Tuning a helical minibinder against a VOC family protein

The target is a protein of the vicinal oxygen chelate (VOC) family.

Target sequence: MLRFTMTMLLCVLGGCAAMPATQSATTVEAPEDSMQLGNFSVSLAVKDLDASRAFYEALGFRVFGGDARTYLIMQNETSTIGLFQDMFDRNILTFNPGWDRAANPLPTFEDARDLQRTLKDRGLTFSTEADESTTGPTSFILVDPDGNPILIDQHVPRPSGTRN

Its site is a stretch of beta strands bearing hydrophobic residues such as Ile73, Phe84 and Leu151, bordered by loops that carry Met87, Trp99 and His155. The starting minibinder has 85 residues and lays its first helix across the strands, with its second and third helices at the edges.

Starting sequence: DRRGRLRWFKFAFRLFMLFVRRRIRRLRRAIASGDPDFDPELLEEIADILEYLADFLEEFEEYAEDPDDFDDFFDFFFFDDDDDD

This is the structural model for those sequences.
Amino acid sequence: MLRFTMTMLLCVLGGCAAMPATQSATTVEAPEDSMQLGNFSVSLAVKDLDASRAFYEALGFRVFGGDARTYLIMQNETSTIGLFQDMFDRNILTFNPGWDRAANPLPTFEDARDLQRTLKDRGLTFSTEADESTTGPTSFILVDPDGNPILIDQHVPRPSGTRN
Amino acid sequence: DRRGRLRWFKFAFRLFMLFVRRRIRRLRRAIASGDPDFDPELLEEIADILEYLADFLEEFEEYAEDPDDFDDFFDFFFFDDDDDD
């Protein structure tokens, strides 16, 4: 027992723990074909905003923005949910190119018009399209095979002097 | 902070405008195909849109302090109006 414990302590304190963490700075890069769609949230269609708020508060979400009569933006440590009372009939997967999770502008990101061109080449179905002749805020909507809307909504201009 | 709340307001307002345009297209088709002046469901839908818009305008008035806030809001409005159709 004591000899096994001393061996484990030497591995943890000396070489093994430090060496794997430091030497394992082999960064496993994201897949080469990944797309940067932007900050993700789910926009939920709700009937009773107060009841839905209480439910998501019990799940550990907190109100981060909105107007208690019409909509609320809620976040936990990792996720963002929008609650929208009587605004639309279907839940919406929403991505915001150029925003972090606090809706702060990012210095670099993939512009929605470039995303749109790639996705059209992949043969996806669009409900609405961005005007590719513009450089300001823009949006487009995809429809998945089950008819679920996916909104790509860019609130910032195309990044200047960056890729794309 | 106040600018963060304004950005989330613009997020919500964009969603509203996307669905208002869809509802308006439905209303136009209903008018073209029937007698919409006497359809209570059509009038209720118009009233709901107007009430929701009024709520958004009240929220915007709380957040808008300087000309840049007003210009940013009008860019979203005029961005929707930059549709040449």
């Amino acid at each position: 027992m004591l000899r096994f414990t001393m061996t484990m302590l030497l591995c943890v304190l000396g070489g093994c723990a430090a060496m794997p963490a430091t030497q394992s700075a082999t960064t496993v890069e994201a897949p080469e074909d990944s797309m940067q769609l932007g900050n993700f949230s789910v926009s939920l269609a709700v009937k009773d905003l107060d009841a839905s708020r209480a439910f998501y508060e019990a799940l550990g979400f907190r109100v981060f923005g909105g107007d208690a009569r019409t909509y609320l933006i809620m976040q936990n440590e990792t996720s963002t949910i929008g609650l929208f009372q009587d605004m639309f009939d279907r839940n919406i997967l929403t991505f915001n190119p150029g925003w972090d999770r606090a809706a702060n502008p990012l210095p670099t990101f993939e512009d929605a018009r470039d995303l749109q061109r790639t996705l059209k080449d992949r043969g996806l179905t669009f409900s609405t399209e961005a005007d590719e002749s513009t450089t300001g805020p823009t949006s487009f909507i995809l429809v998945d095979p089950d008819g679920n809307p996916i909104l790509i909504d860019q609130h910032v201009p195309r990044p200047s002097g960056t890729r794309n | 902070d106040r600018r963060g709340r304004l950005r989330w307001f613009k997020f919500a307002f964009r969603l509203f405008m996307l669905f208002v345009r869809r509802r308006i297209r439905r209303l136009r088709r209903a008018i073209a195909s029937g007698d919409p002046d006497f359809d209570p469901e059509l009038l209720e839908e118009i009233a709901d849109i107007l009430e929701y818009l009024a709520d958004f305008l009240e929220e915007f008035e709380e957040y808008a302090e300087d000309p840049d806030d007003f210009d940013d809001f009008f860019d979203f409005f005029f961005f929707d109006d930059d549709d040449d159709d």

All structures and binding effects here are computed, not measured. Each step mutates the current lead, the best design so far, and is judged against it.

Problem: How would you describe the predicted impact of Phe11Ala/Phe79Ile on binding?

Solution: Negative, most likely. In helix 1, the binder's Phe11 reaches the target's Ile73, Phe84, Thr94, Asn96 and Trp99. Alanine keeps only Trp99 and picks up His155, and the pose shifts. Loop residue 79 goes from no steady contact to a graze. A methyl group may be too small for position 11, though the pair is not separated. The starting design remains the lead.

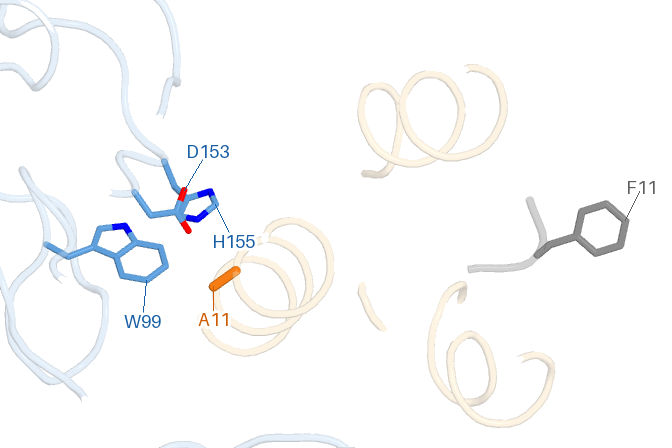
Phe11Ala near the target's Trp99, Asp153 and His155, with the old binder overlaid on the new pose, the old side chain gray, the new one orange and target residues blue. The close-ups each come from a single predicted structure, whose polar contacts are dashed; only those that persist from model to model count as bonds in the text.

Problem: How is binding expected to shift, if at all, with Phe11Met/Tyr63Leu?

Solution: Upward, by the prediction. Met11 touches less of the target than phenylalanine, just Thr94 and Trp99, but the binder's Trp8, Lys10 and Arg14 gain contacts with the target's Trp99, His155 and Ser139, respectively. A flexible side chain may let the helix settle better. In helix 2, Leu63 loses tyrosine's faint touch on the target's Gly66. Both mutations carry forward.

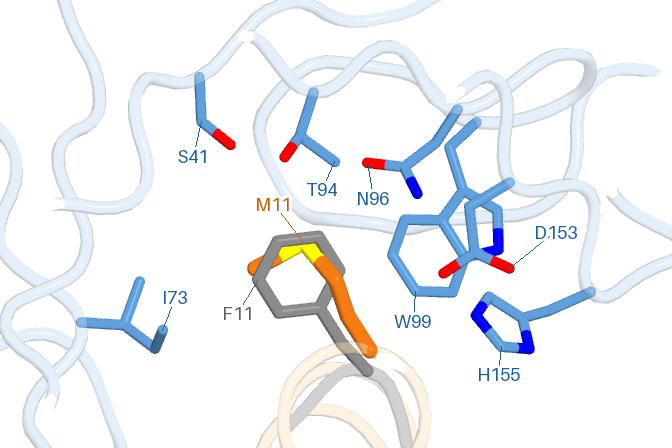
Phe11Met among target residues including Ile73, Thr94, Asn96 and Trp99.

Problem: Good or bad for predicted binding: Arg7Gly/Phe9Ile/Lys10Gln?

Solution: Very bad. The binder's Arg7 lies against the target's Trp99 and Ala103 and hydrogen bonds to Asn104 and the Ala103 backbone. Glycine loses those bonds and favors helices poorly. Ile9 still only brushes the target's Tyr71, and Gln10 keeps His155, so losing arginine is the likeliest cause among these helix 1 changes. The lead stays.

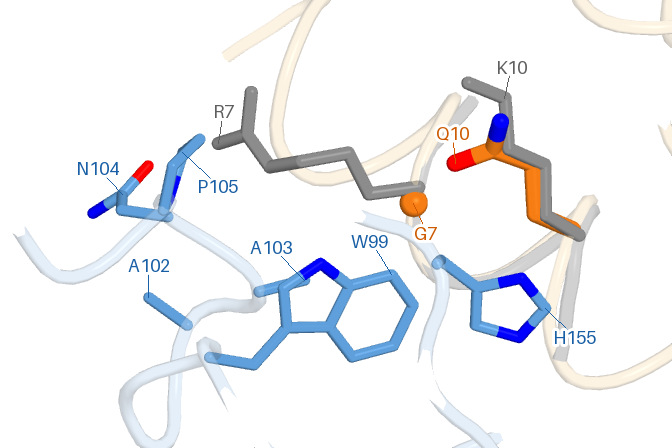
Arg7Gly and Lys10Gln beside the target's Trp99, Ala103, Asn104 and His155.

Problem: Does Phe76Asn reduce predicted binding?

Solution: No, it increases it. In helix 3, Phe76 rests on the target's His155, whereas Asn76 meets Pro137. The binder's Arg14 now reaches His155, suggesting that the smaller, polar side chain frees room for it. This variant becomes the lead.

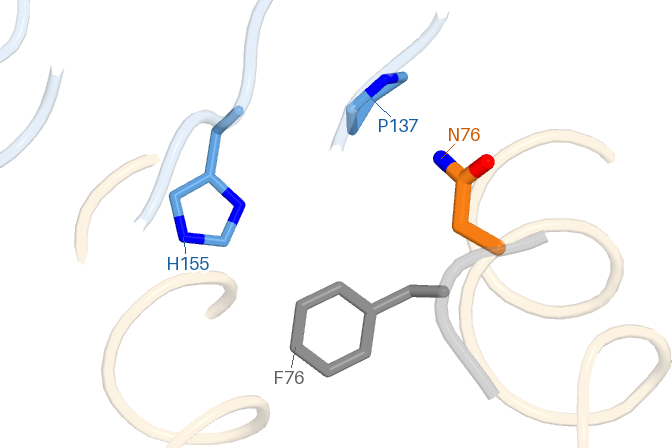
Phe76Asn beside the target's Pro137 and His155.

Problem: What impact is Met11Phe predicted to have?

Solution: Probably a negative one. Phenylalanine regains the target's Ile73, Phe84 and Asn96, but the binder's Arg7, Lys10 and Arg14 lose Pro105, His155 and Ser139, respectively. This lone mutation shows that methionine is preferred here, perhaps because the rigid ring improves its own packing at its neighbors' expense. Met11 stays.

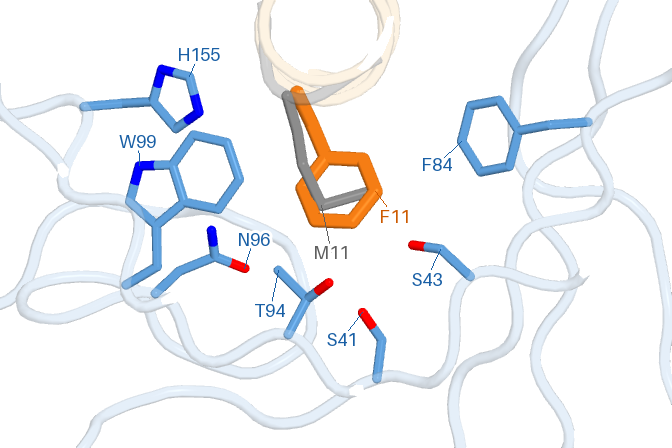
Met11Phe among target residues including Phe84, Thr94, Asn96 and Trp99.

Problem: Which way, if any, does modelled binding move with Leu18Ile/Tyr52Ile?

Solution: It hardly moves. In helix 1, Ile18 covers the target's Ile141 and Leu151 just as leucine does. In helix 2, Ile52 keeps the target's Met87 but gives up tyrosine's contacts with Thr70 and Gln85, including a hydrogen bond to the Gln85 backbone. Those contacts appear dispensable. Neither mutation is kept.

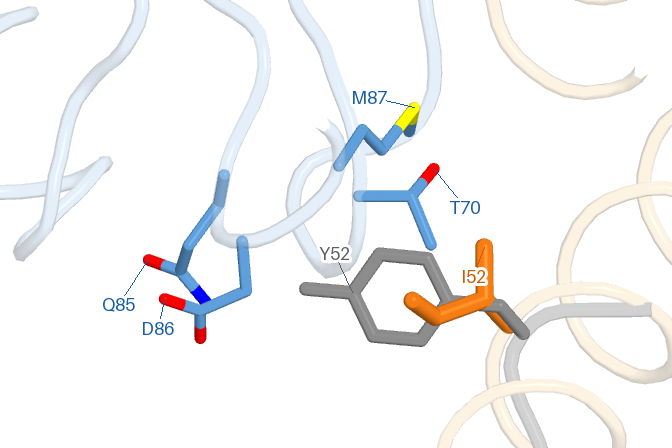
Tyr52Ile near the target's Thr70, Gln85, Asp86 and Met87.

Problem: Is Leu15Thr/Glu59Ile good or bad for computed binding?

Solution: Bad. Leu15, in helix 1, nestles among the target's Ser43, Phe84, Phe88, Ile92 and Leu151, while the shorter, more polar threonine reaches only the phenylalanines. In helix 2, Ile59 removes a negative charge near the target's Asp67 but also loses glutamate's hydrogen bond to Tyr71. Either loss could be responsible, and the lead is unchanged.

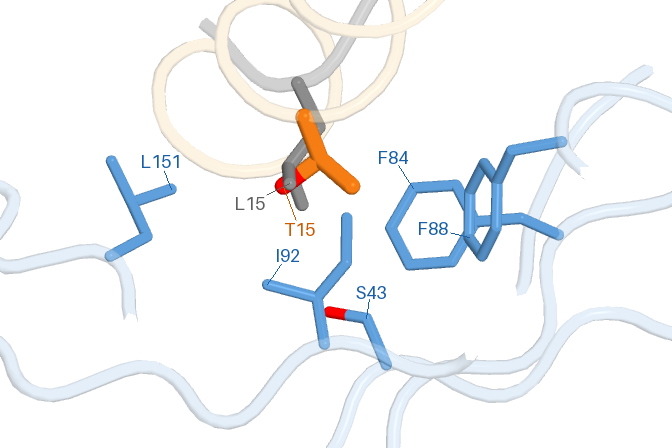
Leu15Thr among the target's Ser43, Phe84, Phe88, Ile92 and Leu151.

Problem: Is Lys10Leu/Leu18Ile/Phe19Gly expected to weaken binding?

Solution: No, it is predicted to strengthen it. Leu10 keeps the target's His155, Ile18 keeps Ile141 and Leu151, and Gly19 only skims Met87 and Phe88, where phenylalanine leaned on Met87. In helix 3, the binder's Asp75 gains the target's Pro137 and Asn76 gains His155. Shedding bulk from helix 1 may let the binder sit closer, but no single mutation can take the credit. All three enter the lead.

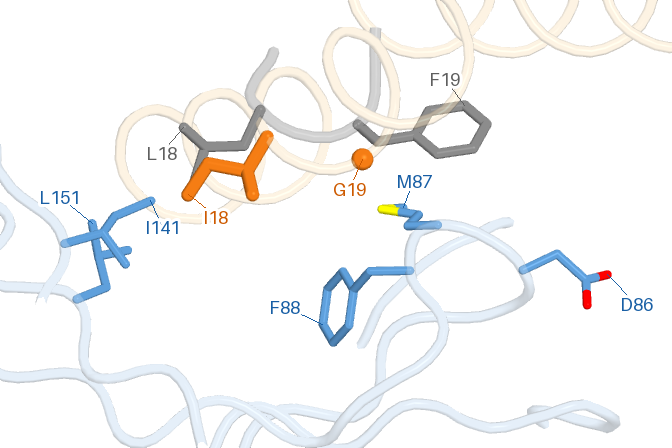
Leu18Ile and Phe19Gly near the target's Met87, Phe88, Ile141 and Leu151.

Problem: How would you describe the modelled effect of Arg3Lys?

Solution: Negligible, most likely. Near the start of helix 1, neither side chain holds a steady contact with the target, and the positive charge is conserved. The lead keeps Arg3.

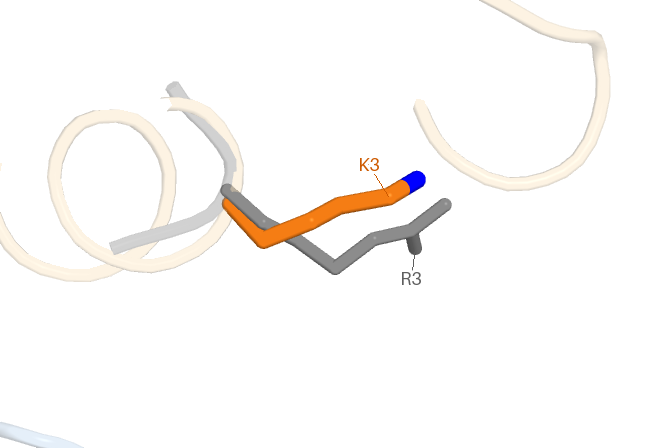
Arg3Lys, with no target residue close enough to draw.

Problem: Does predicted binding shift with Arg21Lys/Arg22Lys?

Solution: Not appreciably. These helix 1 positions make no lasting target contact before or after, and again the charge is preserved. Both arginines stay.

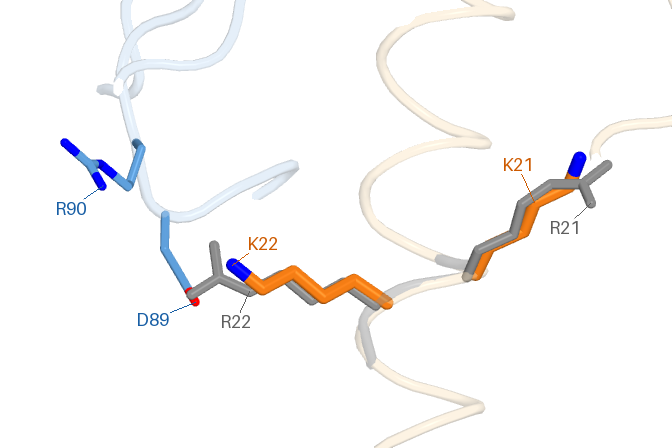
Arg21Lys and Arg22Lys with the target's Asp89 and Arg90.

Problem: Good or bad for expected binding: Arg22Gln/Tyr52Phe/Phe56Tyr?

Solution: Very bad. Phe52 loses all of tyrosine's steady contacts, and Tyr56 keeps the target's Met87 but loses Tyr71. Gln22 newly grazes the target's Phe88 and Asp89. The pose shifts, breaking the salt bridge from the binder's Glu58 to the target's Arg69 and the hydrogen bond from Glu59 to Tyr71. The added hydroxyl at 56 may dislodge helix 2, though it is not tested alone. The lead stands.

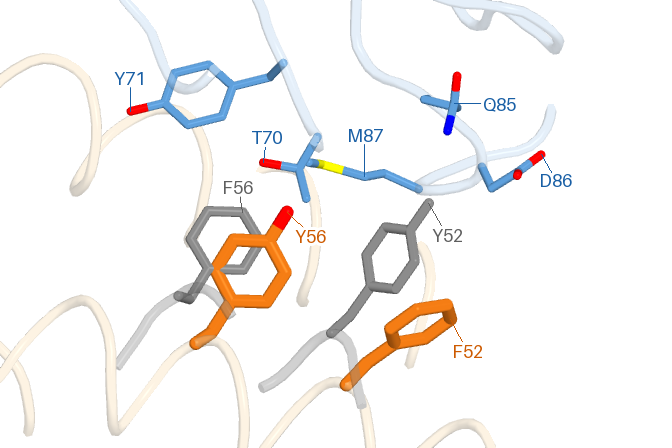
Tyr52Phe and Phe56Tyr near the target's Thr70, Tyr71, Gln85 and Met87.

Problem: Does Phe16Leu/Leu43Ile lower modelled binding?

Solution: Yes, it lowers it. In helix 1, Leu16 adds the target's Tyr71 and Phe84 to the Met87 contact that phenylalanine makes. But the pose shifts, and the binder's Arg7, Trp8 and Leu10 lose the target's Pro105, Trp99 and His155, respectively. Position 43, in helix 2, stays off the interface. Local gains may again come at a cost along the helix, and the pair is dropped.

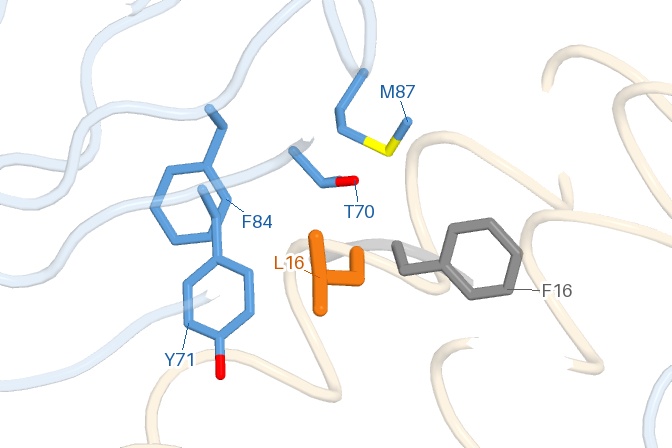
Phe16Leu near the target's Tyr71, Phe84 and Met87, with the old binder overlaid on the new pose.

Problem: What is the predicted impact of Leu10Trp/Leu15Ala/Tyr52Leu?

Solution: Negative, in all likelihood. Trp10 still meets the target's His155, and Leu52 retains Thr70 and Met87 while losing Gln85. Ala15, like threonine earlier, cannot reach the target's Ser43, Ile92 or Leu151. The pose shifts, and the binder's Met11 slips off the target's Thr94. An underfilled pocket at position 15 would fit both results, though each involves other mutations. The lead is unchanged.

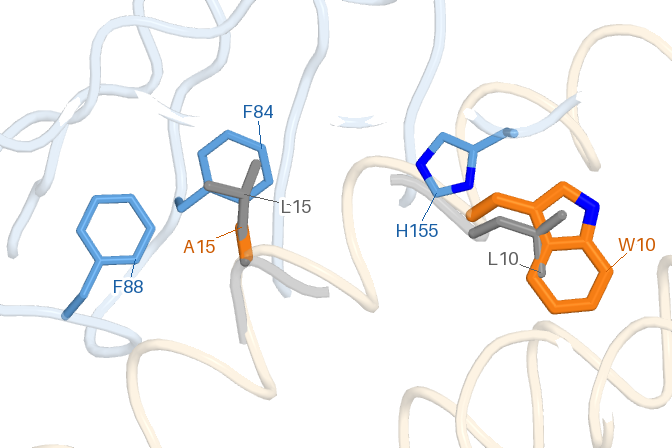
Leu15Ala and Leu10Trp near the target's Phe84, Phe88 and His155, with the old binder overlaid on the new pose.

Problem: How does computed binding shift, if at all, with Ala32Arg/Asp55Val/Asp75Asn?

Solution: It stays about level. Position 32, in helix 1, has no steady target contact either way. In helix 2, Val55 rests against the target's Arg69 and Thr70, which aspartate only brushes. Asn75 keeps the target's Pro137, a contact that seems to need no charge. None is carried forward.

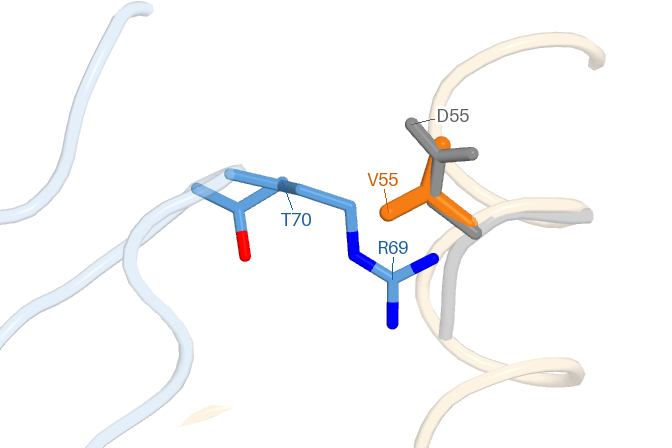
Asp55Val beside the target's Arg69 and Thr70, with the old binder overlaid on the new pose.

Problem: Is Tyr52Ile by itself good or bad for predicted binding?

Solution: Neither. Isoleucine touches the target's Asp86 and Met87 while giving up Thr70, Gln85 and the backbone hydrogen bond. In isolation, this shows that the prediction does not depend on an aromatic ring or hydroxyl here. The lead keeps Tyr52.

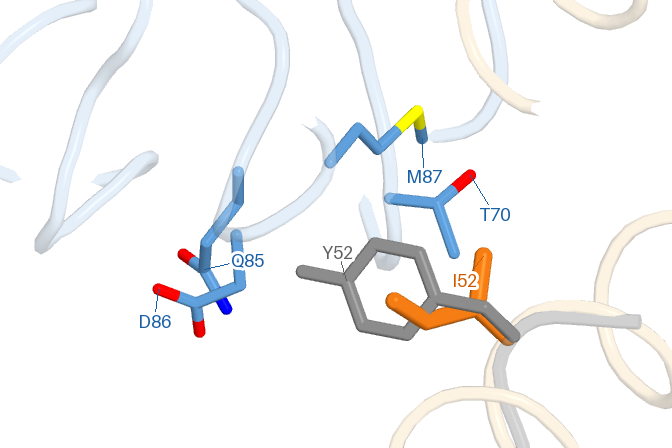
Tyr52Ile near the target's Thr70, Gln85, Asp86 and Met87, with the old binder overlaid on the new pose.

Problem: Does Asp48Asn reduce expected binding?

Solution: No, predicted binding holds. This helix 2 position has no steady target contact with either side chain, so removing its charge plausibly matters little. Asp48 stays.

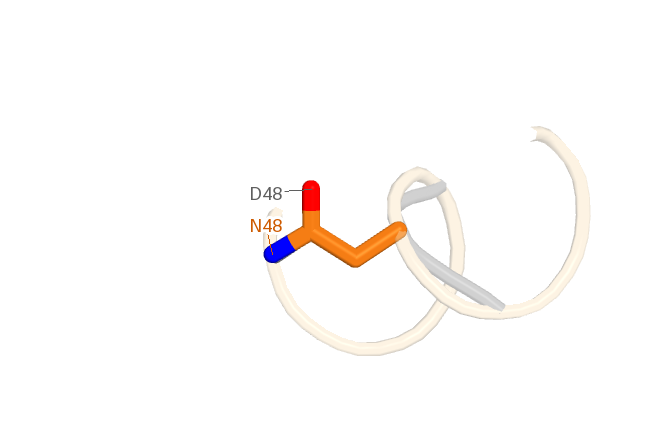
Asp48Asn, with no target residue near enough to show.

The best design overall carries Lys10Leu/Phe11Met/Leu18Ile/Phe19Gly/Tyr63Leu/Phe76Asn. Its modelled interface is confident, and it is predicted to bind far better than the starting design.

Final sequence: DRRGRLRWFLMAFRLFMIGVRRRIRRLRRAIASGDPDFDPELLEEIADILEYLADFLEEFEELAEDPDDFDDFFDNFFFDDDDDD

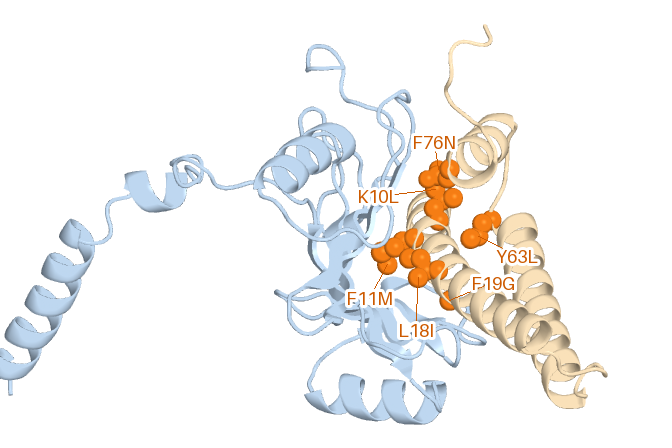
The final complex, with the target pale blue, the binder pale orange and side chains that differ from the start as orange spheres.

The predictions favor a first helix with well-fitted hydrophobic side chains between polar anchors. Arg7 hydrogen bonds to the target's Ala103 and Asn104, and Arg14 forms a salt bridge with Asp153. Between them, Trp8 covers the target's Phe64, Ile73 and Trp99, and flexible Met11 meets Thr94 and Trp99. Position 15 appears to need leucine's reach toward the target's Ile92 and Leu151, and either leucine or isoleucine suits position 18.

At the edges, the predictions favor keeping Phe16 and Phe56 against the target's Met87, with Glu58 and Glu59 engaging its Arg69 and Tyr71, and a small polar residue at binder position 76, beside the target's Pro137 and His155. Position 52 accepts tyrosine or isoleucine. They argue against phenylalanine at 11 or 76 and, less certainly, against shrinking 7, 11 or 15 or adding a hydroxyl at 56. A side chain that touches more of this target is not necessarily favored if its neighbors lose their hold.